# Mutational analysis of a minibinder against a CSD domain-containing protein

The target was a CSD domain-containing protein: MIKGTVDRYNEQNGFGFIKSETGENIFVHYTGIEMSGYKSLKPGQEVEFVIVEGQKGPQAARVRPVEQPVAGTTETSEETPNK

The starting design was a 94-residue minibinder: SISPYLKRMGKKAFKELVSLIADVLKEKIGEEKAKDFLENADEDDVDMLGLDYDALEKAEGDPEKVKEIIRKTFRSISEATLRVYVEHVKSRRQ

Modelled complex:
Amino acid sequence: MIKGTVDRYNEQNGFGFIKSETGENIFVHYTGIEMSGYKSLKPGQEVEFVIVEGQKGPQAARVRPVEQPVAGTTETSEETPNK
Amino acid sequence: SISPYLKRMGKKAFKELVSLIADVLKEKIGEEKAKDFLENADEDDVDMLGLDYDALEKAEGDPEKVKEIIRKTFRSISEATLRVYVEHVKSRRQ
Repeated sequence: MIKGTVDRYNEQNGFGFIKSETGENIFVHYTGIEMSGYKSLKPGQEVEFVIVEGQKGPQAARVRPVEQPVAGTTETSEETPNK
Repeated sequence: SISPYLKRMGKKAFKELVSLIADVLKEKIGEEKAKDFLENADEDDVDMLGLDYDALEKAEGDPEKVKEIIRKTFRSISEATLRVYVEHVKSRRQ
């Protein structure tokens, strides 16, 4: 999966742009978002995704939030569980 | 949220802005995609492009200054991405 940051997303229109870690802006439609419950992206949100060739051209698919380690609850004294 | 600039803009001024965006799209991705945008885009679609609204306000409606601001914005968006975007603007109306 590729990592990126949500640049813009409009919930009413159901599409936006993700800036990939390679610097490209990639189109995302709401049908490419894989989240249970609330399907929304926020500007600045870190996501992972794949690029697929849609009927209209390349777009982000299987878009999911990148889960960050939560430092407030840890079984160890170090921040190493992100692997 | 939609830029305050777009919210304050009257319908005539908004149509002028959309027309100038379409002119720049014609340069980048061709007349058919430009027409598709012109016929279908609303304020939310325009807001998605991330235009420099401070610069637009300073341009005071000068078509050539407005087009240059749009070209500058489009330099950060690939032609392939612009085509996909316009196709979704077009198809969202259905």

All structures and outcomes reported here were computed predictions, not measurements.

## The loop and helix facing the target's aromatic residues

The first trial introduced Phe74Leu/Ile77Lys into the binder's helix 6 and the following loop, where neither original residue had steady contact with the target. Predicted binding was stronger, and the variant became the incumbent, the design on which further mutations were made. Lys77 lay against target Phe17 and Asn25 and hydrogen-bonded to the latter, while binder Ser76 lost its backbone hydrogen bond to that asparagine. Leu74 made no steady contact, so the lysine was the likelier contributor, although this trial did not separate the two.

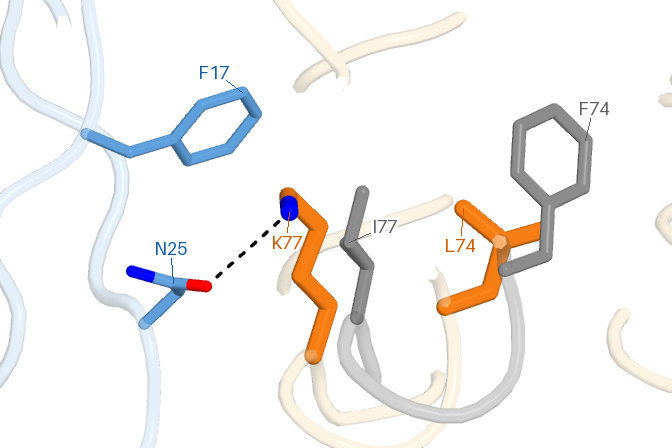
Phe74Leu/Ile77Lys with target Phe17 and Asn25, showing old side chains in gray, new ones in orange and target residues in blue. Dashes in these pictures mark polar contacts in a single prediction; a bond that most other predictions lack is treated as absent in the text.

Tyr85Phe removed the hydroxyl from a helix 7 ring that rested on target Phe15 and Phe17. The variant was predicted to bind better and was carried forward. Phe85 kept both contacts and also reached target Phe27, although binder Thr81 lost its hydrogen bond to the backbone of target Asn25. A wholly nonpolar ring probably suited this cluster of phenylalanines better.

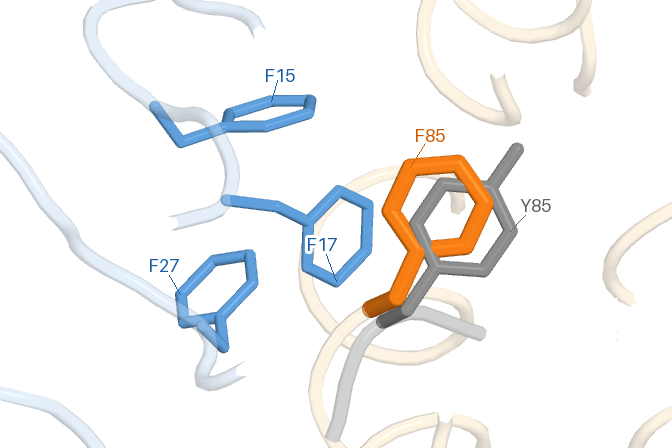
Tyr85Phe with target Phe15, Phe17 and Phe27.

Val84Met lengthened the adjacent side chain, which touched target Phe27 and Gly57. Predicted binding was far weaker, and valine was retained. Methionine extended to target Lys56 and Gln59, and binder Thr81 regained its hydrogen bond, but binder Met48, Ser76 and Phe85 lost contacts with target Asn10, Asn25 and Phe27, respectively. Such scattered losses suggested that the longer residue shifted the seating of the binder.

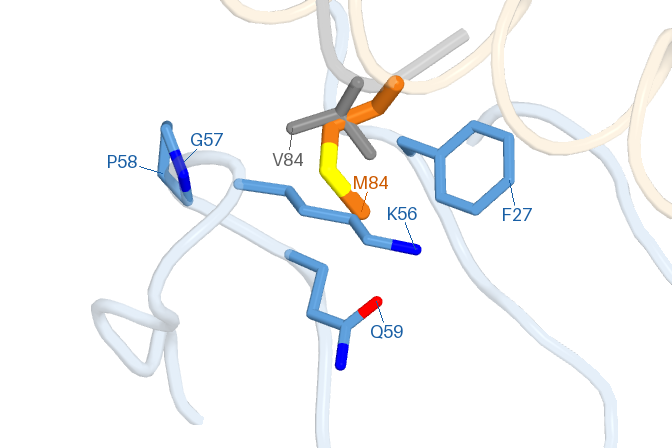
Val84Met with target Phe27, Lys56, Gly57, Pro58 and Gln59.

Thr81Val/Arg92Tyr altered both ends of the helix 7 contact face, where the threonine met target Phe17 and the arginine met target Asn13. The pair was predicted to bind worse and was set aside. Both contacts persisted, and Tyr92 added a hydrogen bond to target Asn13, so the contacts neither explained the decline nor assigned it to one mutation.

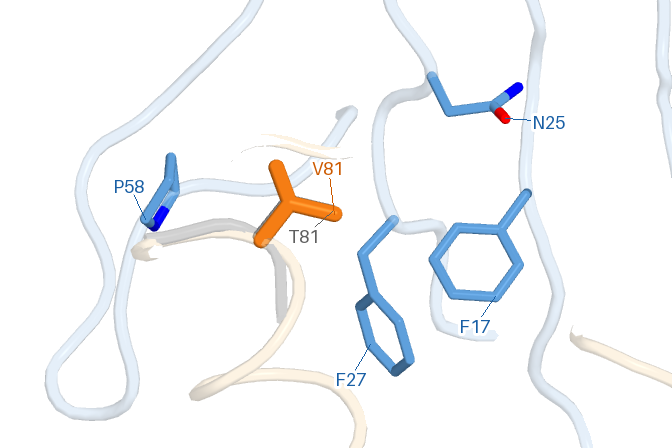
Thr81Val with target Phe17, Asn25, Phe27 and Pro58.

Thr81Phe replaced the same threonine, beside target Phe17, with an aromatic residue. Predicted binding was much weaker, leaving the incumbent in place. The variant could not be placed reliably on the target, so its contacts were unknown. A large, rigid ring may have been difficult to accommodate here.

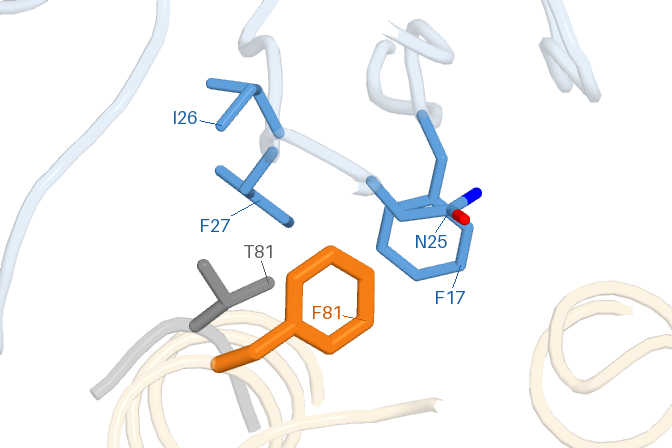
Thr81Phe with target Phe17, Asn25, Ile26 and Phe27.

Lys77Ile restored the original loop residue in place of the lysine that touched target Phe17 and hydrogen-bonded to target Asn25. The revertant was predicted to bind worse, and lysine stayed. Ile77 reached only target Phe17; elsewhere, binder Thr81 gained contact with target Phe27, and binder His88 parted from target Lys56. This single mutation supported a contribution from Lys77, probably because it combined an aliphatic stem with a hydrogen-bonding tip.

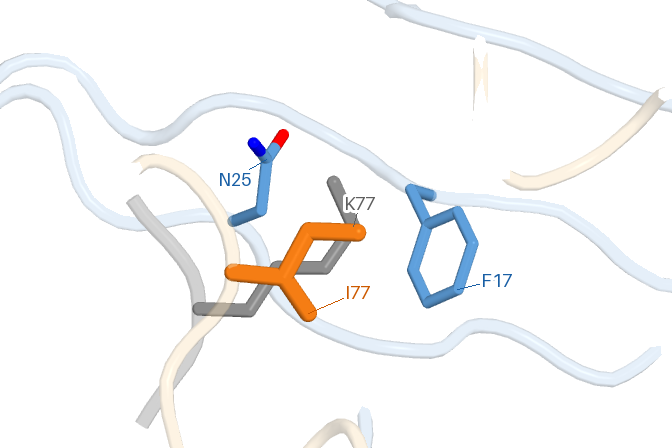
Lys77Ile with target Phe17 and Asn25.

Ser91Asp placed a negative charge late in helix 7, where serine had hydrogen-bonded to target Lys56. With stronger predicted binding, this variant became the incumbent. Asp91 lay against that lysine and formed a salt bridge with it, making charge complementarity the likely source of the gain.

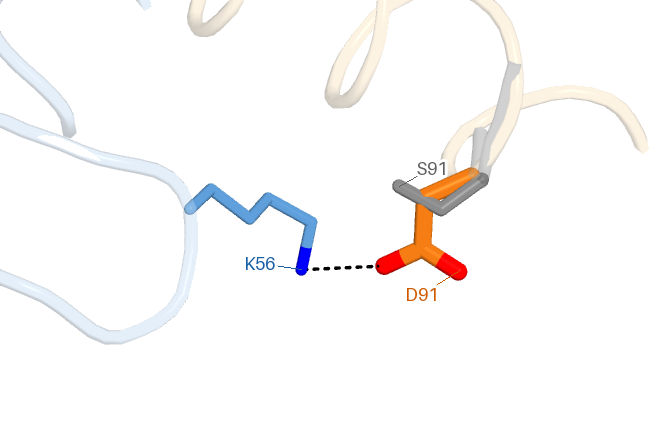
Ser91Asp with target Lys56.

Phe85Leu substituted an aliphatic side chain for the ring that contacted target Phe15, Phe17 and Phe27. Predicted binding was weaker, and the mutation was dropped. Leucine still touched all three, and binder Asp44 and Asp45 gained hydrogen bonds to target Asn10 and Asn13, respectively. Contacts alone therefore did not explain the result, though a broad aromatic surface may have fitted the cluster more closely.

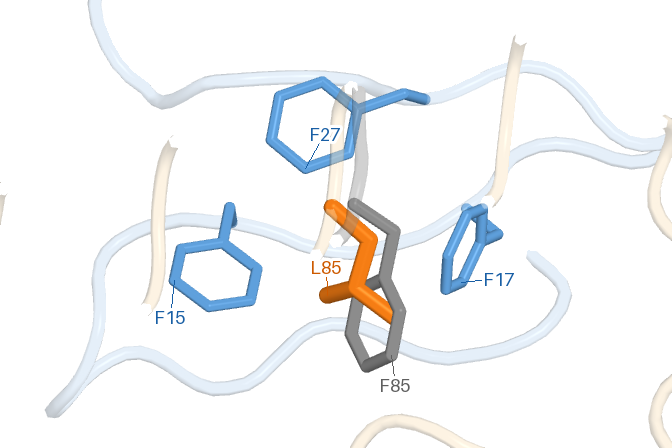
Phe85Leu with target Phe15, Phe17 and Phe27.

## Helix 4 and the target's strands

Met48Leu changed a helix 4 residue that lay across target Arg8, Asn10, Phe15, Gly16 and Phe17. The variant was predicted to bind better and replaced the incumbent. Leu48 exchanged target Phe17 for Tyr9, while binder Asp44 and Asp45 formed hydrogen bonds to target Asn10 and Asn13. Those bonds had also appeared with Phe85Leu, so the fit of the shorter, less flexible side chain was perhaps the better explanation.

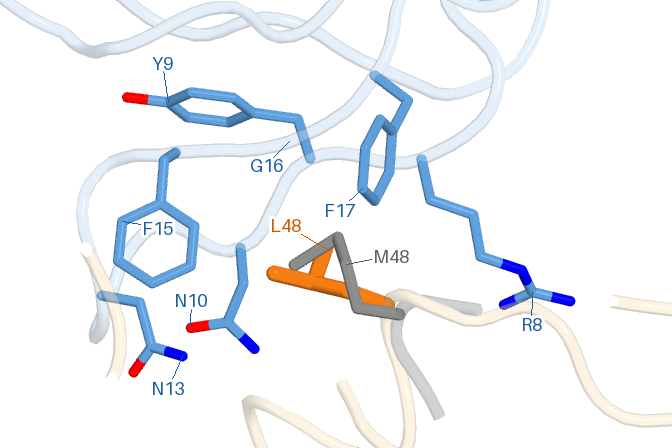
Met48Leu with target Arg8, Tyr9, Asn10, Phe15, Gly16 and Phe17.

Asp45Thr then replaced the carboxylate that hydrogen-bonded to target Asn13. Predicted binding was stronger, and threonine was adopted. It only grazed target Asn13 and Phe15, and binder Asp44 lost its hydrogen bond to target Asn10. The contacts offered no clear reason for the gain, although a neutral residue may have been cheaper to desolvate beside an aromatic ring.

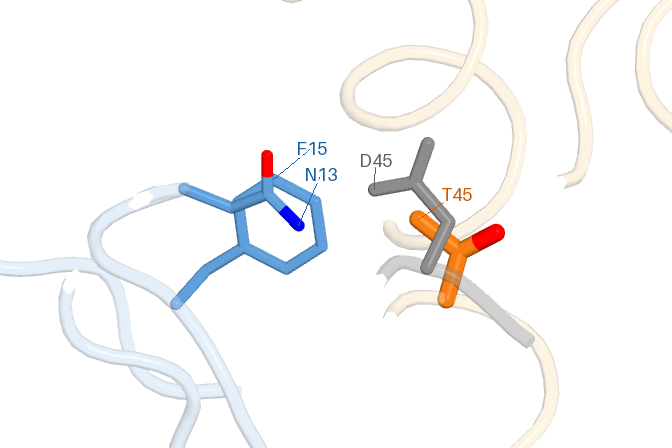
Asp45Thr with target Asn13 and Phe15.

On helix 7, Thr81Asn introduced an amide where threonine touched target Phe17. Predicted binding was essentially unchanged, so the incumbent stood. Asn81 instead contacted target Ile26 and hydrogen-bonded to the strand backbone at target Phe27, apparently trading one interaction for others of similar value.

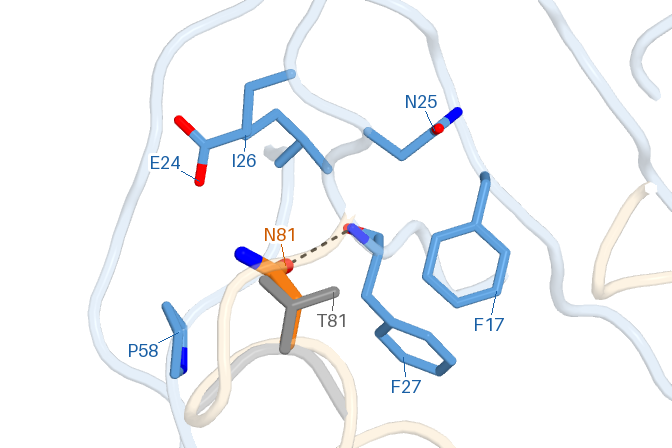
Thr81Asn with target Phe17, Asn25, Ile26 and Phe27.

Leu48Lys put a positive charge in place of the leucine that contacted target Arg8, Tyr9, Asn10, Phe15 and Gly16. The variant was predicted to bind far worse and was discarded. No dependable arrangement of the complex emerged. Since methionine and leucine had both been accommodated, the likely difficulty was burying a charge, particularly near target Arg8.

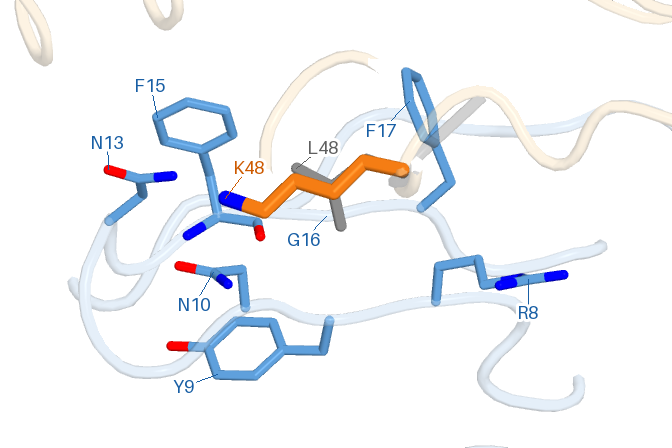
Leu48Lys laid onto the earlier design's pose, with target Arg8, Tyr9, Asn10, Phe15, Gly16 and Phe17.

## The periphery and the helix 7 contact face

Ile2Val/Asn40Phe/Thr73Ala changed residues in the binder's N-terminal loop, helix 3 and helix 6, none in steady contact with the target. The triple mutant was predicted to bind better, and all three mutations were carried forward. The new residues likewise made no lasting contact, but binder Leu48 now reached target Phe17. An indirect adjustment of the fold was plausible, though no single mutation could be credited.

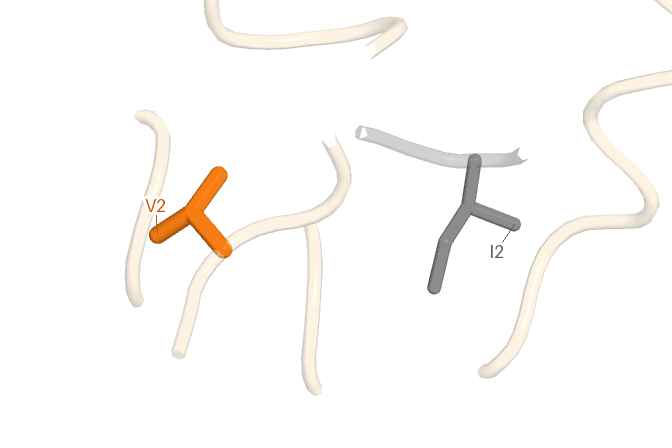
Ile2Val with the old binder laid onto the new pose and no target residue near enough to be drawn.

Ser78Lys/Thr81Met replaced a loop serine that brushed target Glu24 and the threonine beside target Phe17. Predicted binding stayed about level, and neither mutation was kept. Lys78 formed a salt bridge with target Glu24, and Met81 lay against target Ile26, Phe27 and Pro58. Binder Asp47 gained a backbone hydrogen bond to target Arg8, but binder positions 48 and 81 both lost target Phe17. The gains and losses may have cancelled.

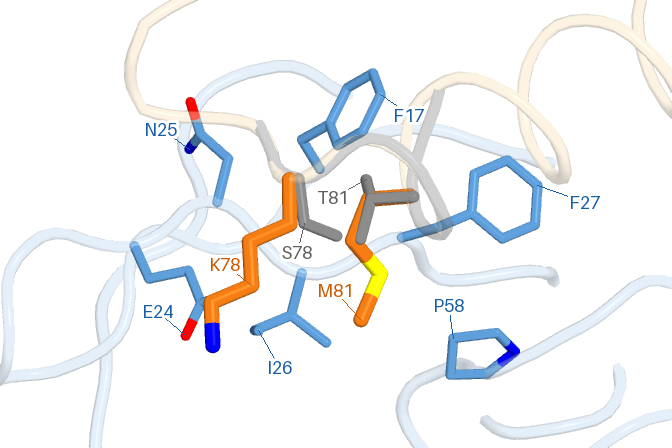
Ser78Lys/Thr81Met with target Phe17, Glu24, Ile26, Phe27 and Pro58.

Phe85Met exchanged the ring spanning target Phe15, Phe17 and Phe27 for a flexible thioether chain. Predicted binding was far weaker, so phenylalanine remained. Met85 and binder Thr45 both lacked contact with target Phe15. Binder Asp47 lost a salt bridge with target Arg8 and binder Leu48 lost target Phe17, although binder Asp44 regained its hydrogen bond to target Asn10. Together with the leucine result, this suggested that hydrophobicity alone could not replace the ring.

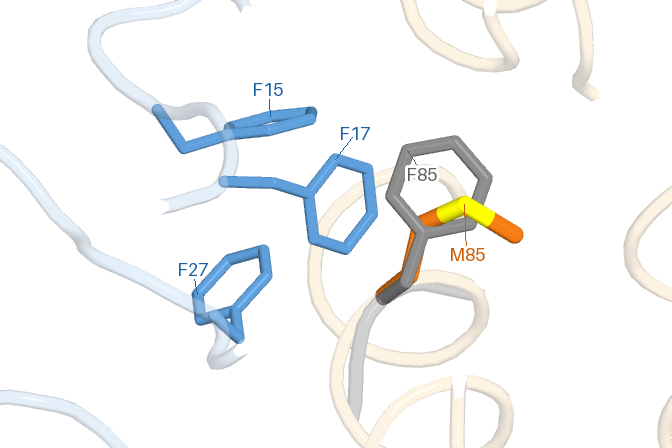
Phe85Met with target Phe15, Phe17 and Phe27.

Val84Met was tried again, now in a background where valine touched target Phe27, Lys56 and Gly57. It was predicted to bind worse than the incumbent and was not adopted. Methionine again reached target Gln59, while binder Leu48 lost target Phe17 and binder His88 lost target Lys56. In both backgrounds, the added length appeared to cost contacts elsewhere.

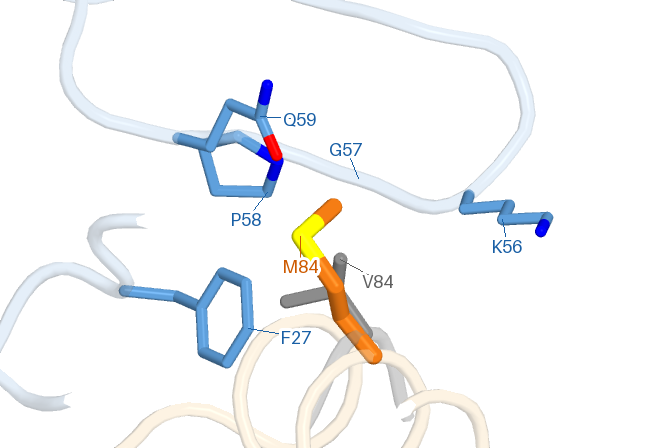
Val84Met with target Phe27, Lys56, Gly57, Pro58 and Gln59.

## The interface as a whole

The best design carried Ile2Val/Asn40Phe/Asp45Thr/Met48Leu/Thr73Ala/Phe74Leu/Ile77Lys/Tyr85Phe/Ser91Asp. It was predicted to bind far better than the starting design, and its interface was modelled with confidence.

Its sequence was: SVSPYLKRMGKKAFKELVSLIADVLKEKIGEEKAKDFLEFADEDTVDLLGLDYDALEKAEGDPEKVKEIIRKALRSKSEATLRVFVEHVKDRRQ

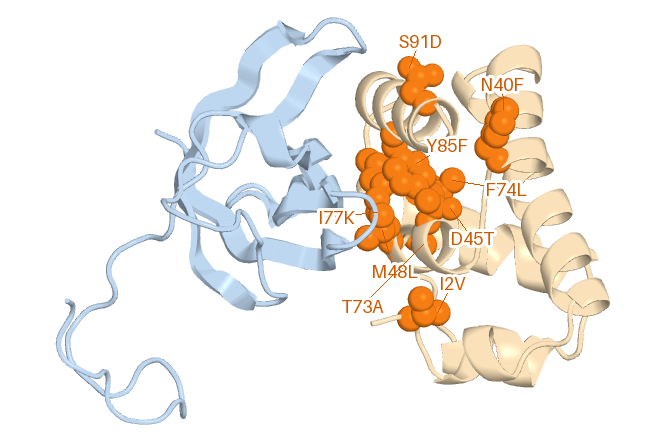
The final complex, with the target in pale blue, the binder in pale orange and side chains that differ from the start as orange spheres.

The predictions favored a binder that covered target Phe15, Phe17 and Phe27 with closely fitting, largely nonpolar side chains. On the binder, this meant phenylalanine at 85, compact valine at 84 and leucine at 48, with His88 and Val89 adding contacts that were never tested by mutation. Around this core, the predictions favored Lys77 to engage target Asn25, Asp91 to pair with target Lys56, and neutral threonine over aspartate at binder position 45. Position 81 accepted threonine or asparagine, and methionine when accompanied by Lys78.

The predictions disfavored lysine at binder position 48, phenylalanine at 81, methionine at 84, and tyrosine, leucine or methionine in place of phenylalanine at 85. Extra hydrogen bonds, salt bridges or reach did not reliably strengthen predicted binding, and were best added without disturbing the fit against the target's aromatic cluster.